Biochemist: A tryptophan flanked by other aromatic residues marks this site, on the strands of a DUF995 domain-containing protein from Hyphomicrobiales. The binder is a 68-residue helical miniprotein.

Target: MRGWNSEARRASTRLKAGGLAILMASALAGAAAASTTAAADNGLPAGATPLSAAELYALYHDKSWQWPDGAGRMDTADRRFTAWVDGEKGKSWAEGRWQITDAGNLCFTADWHVGQEVFPARTCFAHRVAGGTIYQKKEPEGQWVVFRHAPLRADDEATKLVSEDIVSGRLDEFKSAPPALKQQAKQ

Starting binder: QKKKLTVAELKQLIIEEIQSKMFGERYVTDYGKELRKRFKQSPGSSDEEAKKLRKIYRKNFASEDDEE

The two are predicted to dock like this:
């Protein structure tokens, strides 16, 4: 079904601007057509550009990012990053900082705690925009995926960013818990 | 040839696993997938740090077939 050649050429006939004036201001800017049909090089449309640091800040500051088995938080204060995971086999948690760049990168530089062991690590996500759609890739070798459609879809990863702090209370719990291998169920 | 994972590779594997549980499998890198495969196929190591890291990985991230 590659016949998108049948798109918009007919749109010049006499398209009514009625109904959705705001839609015409942004959607008609070719962004919708490009973002829906453009084939990405390795999953990224041609001409995609990095998000700026300001755009990344607006997206991530003071948000909790919900994950399948945990959550991370990007506080504005001190650029603090905190996180927890509560997986089937055990718990881990992290403290560090988050960073953003005009090259479109969000990075976490943090100490990850697994039991009594600490694993310093840096994790980066690249962000590009094409046609209003935000694409994200975990560096260095991840795949480009849609992070946020324009307009936002309910299943977008961007919907996992929420303003509520769902991290701090769980982090305190994890820091006081015994090592993850086995709870000391005492008799 | 299935070479032993180095201490650095084992640390990276653990970091990749933490991150995959946090960000989801769709964010797993090809390198992370390769390290998972090499862990299952590689021999154990006599290096004390490597043994500790392998034990941490098995207890916290490996599938049930790796539980001892």
């Amino acid at each position: 079904m590659r016949g998108w050649n049948s798109e918009a050429r007919r749109a010049s006939t006499r398209l009514k601007a009625g109904g959705l004036a705001i839609l015409m201001a942004s959607a008609l800017a070719g962004a919708a057509a490009a973002s829906t049909t453009a084939a990405a090089d390795n999953g990224l449309p041609a001409g995609a550009t990095p998000l700026s640091a300001a755009e990344l800040y607006a997206l991530y500051h003071d948000k909790s990012w919900q994950w399948p088995d945990g959550a991370g938080r990007m506080d504005t204060a001190d650029r603090r990053f905190t996180a927890w995971v509560d997986g089937e086999k055990g718990k881990s948690w992290a403290e560090g900082r988050w960073q953003i760049t005009d090259a479109g990168n969000l990075c976490f530089t943090a100490d990850w705690h697994v039991g009594q062991e600490v694993f310093p690590a840096r994790t980066c996500f690249a962000h590009r925009v094409a046609g209003g759609t935000i694409y994200q890739k975990k560096e260095p070798e991840g795949q480009w995926v849609v992070f946020r459609h324009a307009p936002l879809r309910a299943d977008d990863e961007a919907t996992k960013l929420v303003s509520e702090d769902i991290v701090s209370g769980r982090l305190d719990e994890f820091k006081s818990a015994p090592p993850a291998l086995k709870q000391q169920a005492k008799q | 040839q299935k070479k032993k994972l180095t201490v650095a590779e084992l640390k990276q594997l653990i970091i990749e696993e933490i991150q995959s549980k946090m960000f989801g499998e769709r964010y797993v890198t090809d390198y992370g997938k390769e390290l998972r495969k090499r862990f299952k196929q590689s021999p154990g190591s006599s290096d004390e740090e490597a043994k500790k890291l392998r034990k941490i990985y098995r207890k916290n991230f490996a599938s049930e077939d790796d539980e001892e």

Structural biologist: The structures and binding effects are all model predictions, and experiments might disagree.

Biochemist: Take K3M/M22F. Binder K3 has no steady contact, while M22, in the first helix, rests on target W67, V85 and W112.

Structural biologist: That gives a predicted gain and becomes the parent sequence. F22 also reaches target A83, W84, S92, W93 and A94, while M3 stays free. Fuller packing may help, though neither mutation is tested alone.

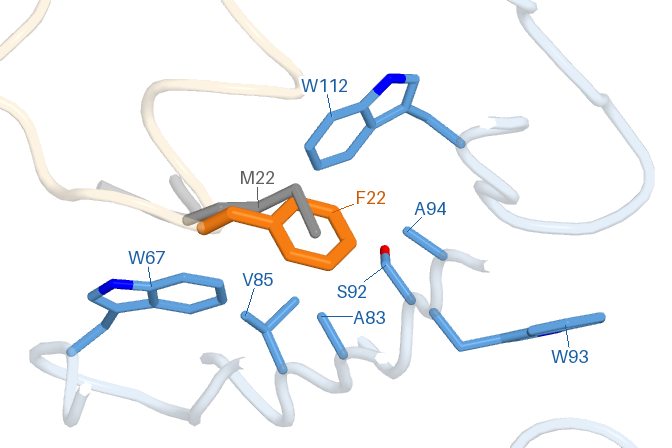
M22F beside target W67, V85 and W112, with the old side chain gray, the new orange and the target blue. These views use one predicted model apiece and draw its polar contacts as dashes; the text counts only contacts that most of the models share.

Biochemist: What about Y27L/E68M? Loop residue Y27 touches target W65, F125 and K138 and hydrogen-bonds to Q136; E68 has no partner.

Structural biologist: Predicted binding is about unchanged, so the parent stays. L27 loses the hydrogen bond but keeps target F125 and K138, suggesting that hydrophobic packing can suffice.

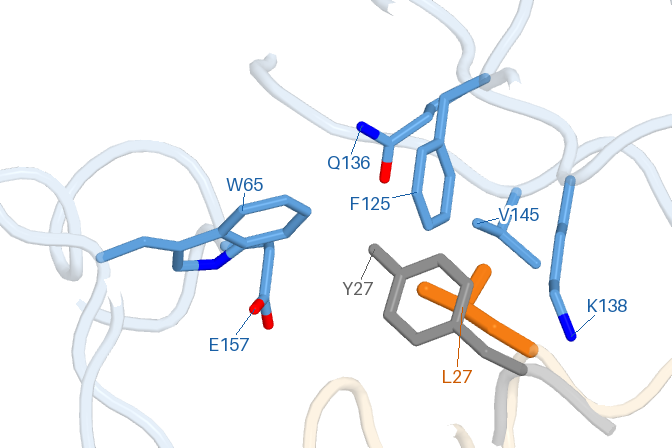
Y27L among target W65, F125, Q136 and K138.

Biochemist: In F22S/R26I/Y27S, the mutations replace both those rings and the loop arginine paired with target E157.

Structural biologist: A large predicted loss follows, with no reliable placement of the binder. Removing so much packing along with a salt bridge probably explains it.

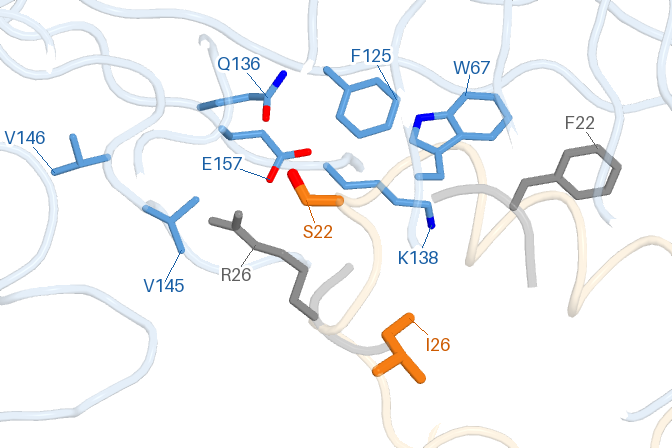
F22S/R26I overlaid on the parent's pose, near target W67, F125 and E157.

Biochemist: And F23L? That first-helix ring lies against target W65, W67, F108, W112 and F125.

Structural biologist: Binding is expected to stay much the same, and the parent is retained. L23 gives up target F108 and W112 but adds K138, so a ring appears dispensable.

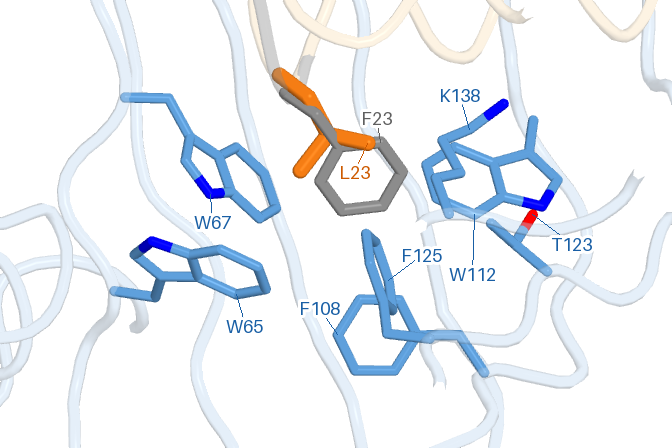
F23L amid target W65, W67, F108, W112 and F125.

Biochemist: Consider E16P/I18M/T29I. In the first helix, E16 pairs with target K138 and I18 touches W112, V114 and F119. Loop residue T29 meets target E141 and G142.

Structural biologist: This is expected to be a far weaker binder, and its position is uncertain. Proline removes a charge and may disrupt the helix, although the other mutations could contribute.

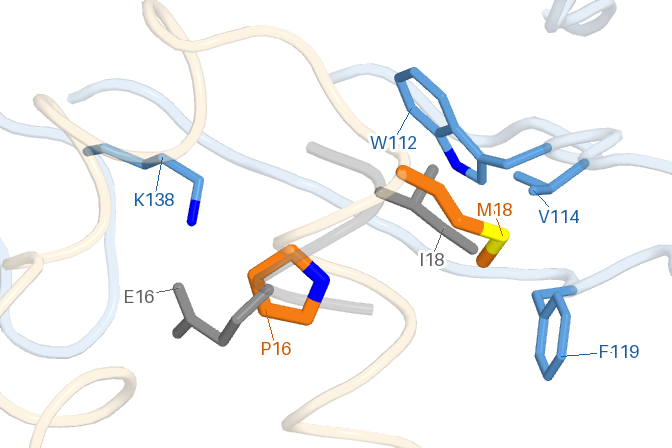
E16P/I18M overlaid on the parent's pose, beside target W112, V114, F119 and K138.

Biochemist: How does F23P/L53N fare? F23 sits among the aromatics, and L53, in the third helix, grazes target F119.

Structural biologist: It is predicted to impair binding severely, leaving no trustworthy pose. Proline could distort the helix end, while asparagine suits a hydrophobic surface poorly.

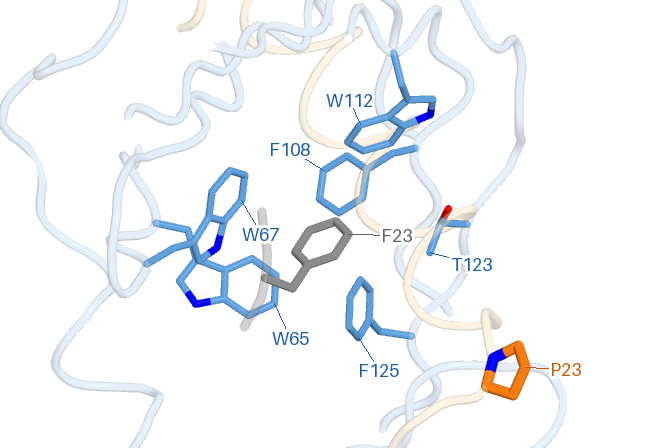
F23P overlaid on the parent's pose, facing target W67, F108, W112 and F125.

Biochemist: D30A changes a second-helix aspartate that hydrogen-bonds to target Q143.

Structural biologist: It is predicted to improve binding and is carried forward. The binder shifts, and A30 has no steady contact, so contacts hardly explain the result. Removing a negative charge near target E141 might help.

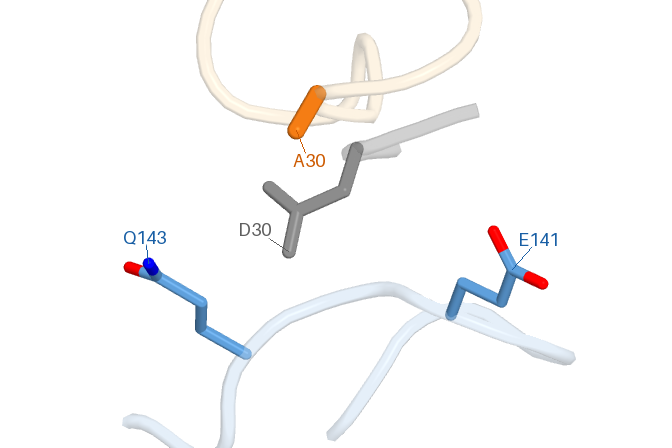
D30A near target E141 and Q143.

Biochemist: What of F22M/R26K/G32A? F22 lies by target W67 and W112, R26 pairs with E157, and G32, in the second helix, has no partner.

Structural biologist: This is expected to be a stronger binder and becomes the parent sequence. The pose moves, M22 keeps most of the ring's contacts, and K26 packs against target E157 while preserving the salt bridge. A32 makes no contact but may steady its helix. Both directions of the swap at 22 accompany predicted gains, so neither residue is clearly superior.

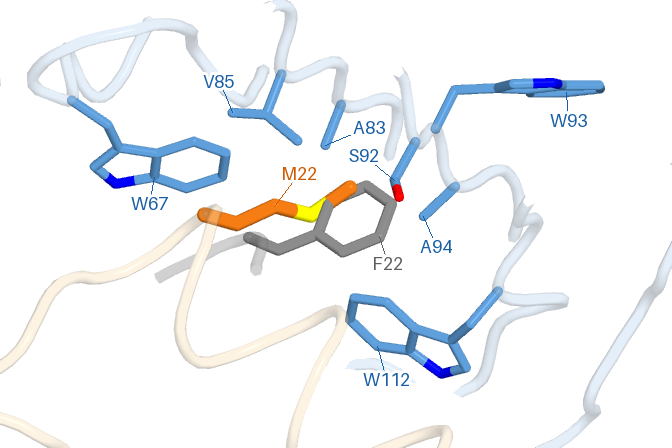
F22M against target W67, V85, W93 and W112.

Biochemist: Then I18N/F23V, where I18 covers target W112 and V114, and F23 spans the aromatics and K138?

Structural biologist: The predicted loss is large, and no dependable pose emerges. Asparagine puts a polar group on a nonpolar patch, and valine may be too short.

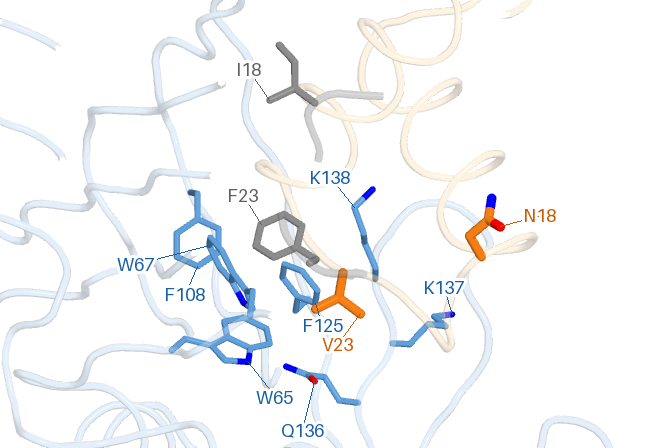
I18N/F23V overlaid on the parent's pose, with target W65, W67, F108 and F125.

Biochemist: Now Q19E/K26A/I56Y. First-helix Q19 touches target W112 and hydrogen-bonds to T123 and K138. K26 pairs with target E157, and third-helix I56 meets E117.

Structural biologist: Expect a much weaker binder. E19 forms a salt bridge with target K138 but leaves W112, and Y56 hydrogen-bonds to the backbone at V114 and G115. A26 cannot pair with target E157, a cost the new bonds may fail to offset.

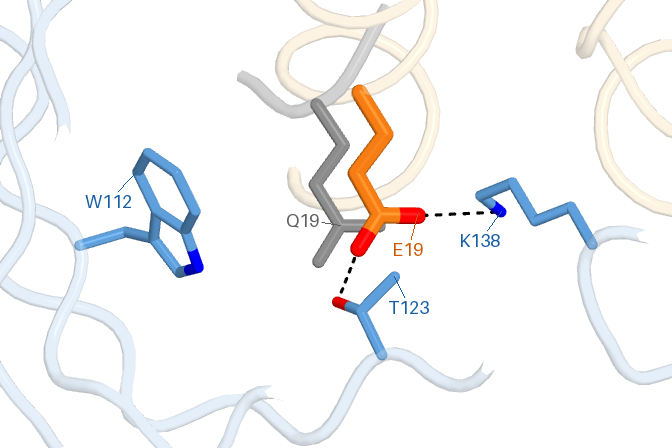
Q19E beside target W112, T123 and K138.

Biochemist: With F23I/K26R/L53R, the old partners are the target's aromatic cluster, E157 and F119, respectively.

Structural biologist: Binding is predicted to be badly impaired. In a shifted pose, R26 retains target E157 and R53 pairs with E117, but I23 holds only F125 and K138. Earlier parents carry R26, so I suspect the lost hydrophobic packing.

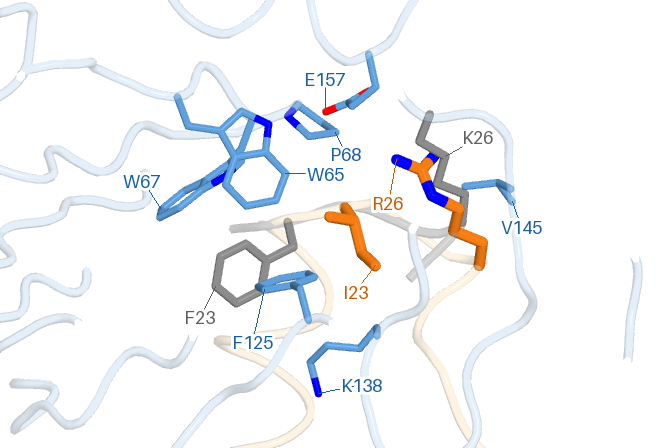
F23I/K26R near target W65, W67, F125, K138 and E157.

Biochemist: What happens with I15D/E16S/I56V? First-helix I15 rests on target F119 and A121, E16 pairs with K138, and I56 touches E117.

Structural biologist: There is a large predicted loss, and the binder moves. D15 only brushes target A121, S16 loses the salt bridge, and V56 meets F119. A charge facing that hydrophobic patch is plausibly costly, but it isn't isolated.

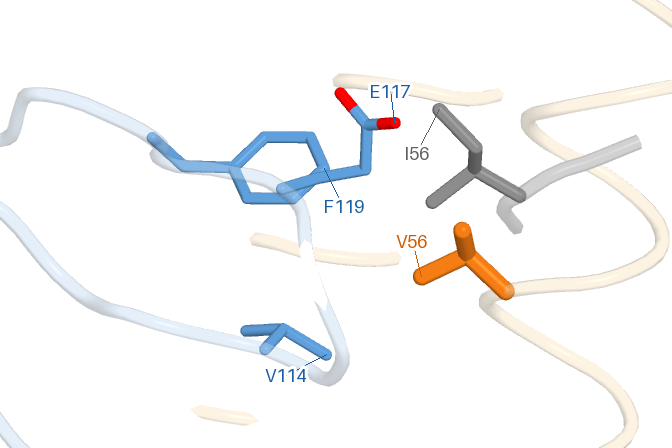
I56V beside target V114, E117 and F119.

Biochemist: And Y27T? The tyrosine now touches target W65, F125, K138, V145 and E157, still hydrogen-bonding to Q136.

Structural biologist: It is expected to be a weaker binder. The pose shifts, and T27 scarcely reaches target K138. Since leucine is tolerated in an earlier parent, hydrophobic reach probably matters more than the hydrogen bond.

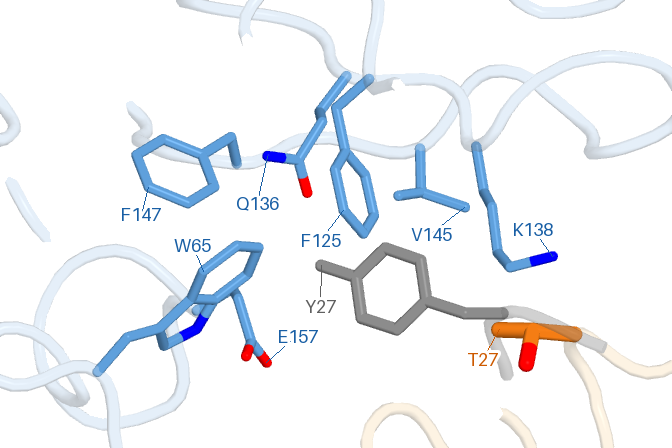
Y27T among target W65, F125, Q136 and K138.

Biochemist: Take F23M/T29I/L53R. F23 contacts the aromatics, T29 lies along target K138, P140, E141 and G142, and L53 touches F119.

Structural biologist: That brings a steep predicted loss, with no well-defined complex. T29I and L53R each appear in another design with a large predicted loss, so methionine cannot be singled out.

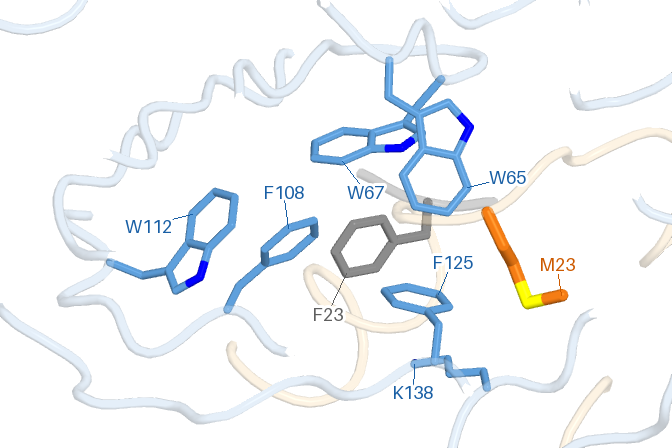
F23M overlaid on the parent's pose, amid target W65, W67, F108, W112 and F125.

Biochemist: How about I14Y/I18T/Y27Q? First-helix I14 touches target F119, I18 covers W112 and V114, and Y27 lies by F125 and Q136.

Structural biologist: It is predicted to impair binding greatly, and the docking is unreliable. Threonine and glutamine likely sacrifice hydrophobic contact, and tyrosine may crowd position 14.

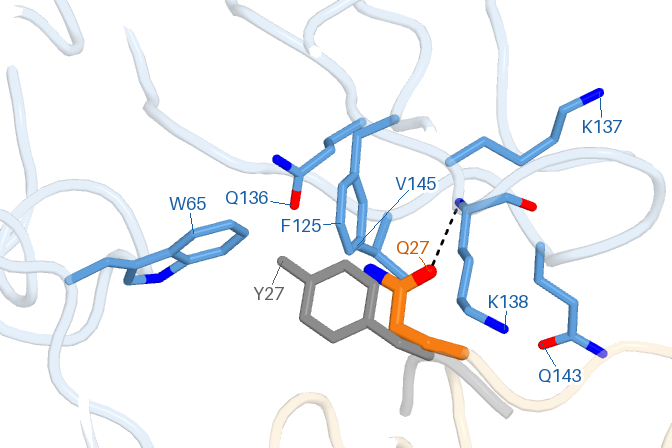
Y27Q overlaid on the parent's pose, near target W65, F125, Q136 and K138.

Biochemist: Q19D shortens and charges the residue touching target W112, T123 and K138. What follows?

Structural biologist: A predicted loss. D19 forms a salt bridge with target K138 but loses W112 and the hydrogen bonds. Glutamate also leaves that tryptophan, so a neutral amide seems better suited beside the ring.

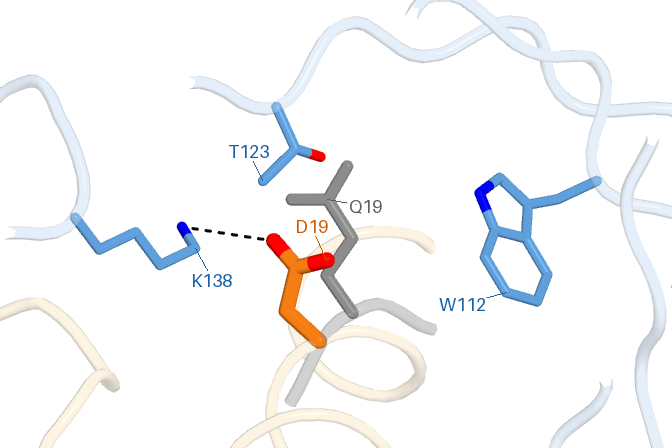
Q19D beside target W112, T123 and K138.

Biochemist: Which design comes out best overall?

Structural biologist: The parent sequence established by F22M/R26K/G32A. It differs from the start by K3M/R26K/D30A/G32A and is expected to be a much stronger binder, with a confidently modelled interface.

Final binder: QKMKLTVAELKQLIIEEIQSKMFGEKYVTAYAKELRKRFKQSPGSSDEEAKKLRKIYRKNFASEDDEE

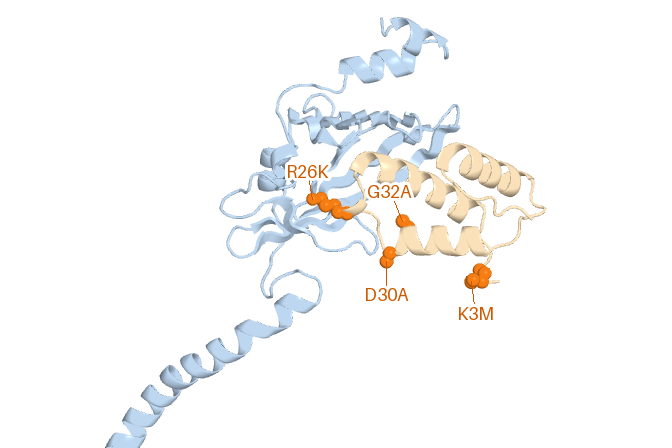
The final complex, with the target pale blue, the binder pale orange and side chains differing from the start as orange spheres.

Biochemist: So what does this target want?

Structural biologist: The predictions favor a hydrophobic helix face across its strands. That means methionine or phenylalanine at binder 22, against target W67 and W112, and phenylalanine or leucine at 23, by W65 and F125. Binder 27 suits tyrosine or leucine, and 19 suits glutamine, which hydrogen-bonds to target T123 and K138. Alanine is preferred to aspartate at 30.

On less direct evidence from combined mutations, they favor isoleucines at binder 14, 15 and 18, over target F119, A121 and V114, and a positive charge at 26 for target E157. They disfavor proline in the first helix, small or polar replacements at the hydrophobic positions, and acids at 19, even when a new salt bridge forms.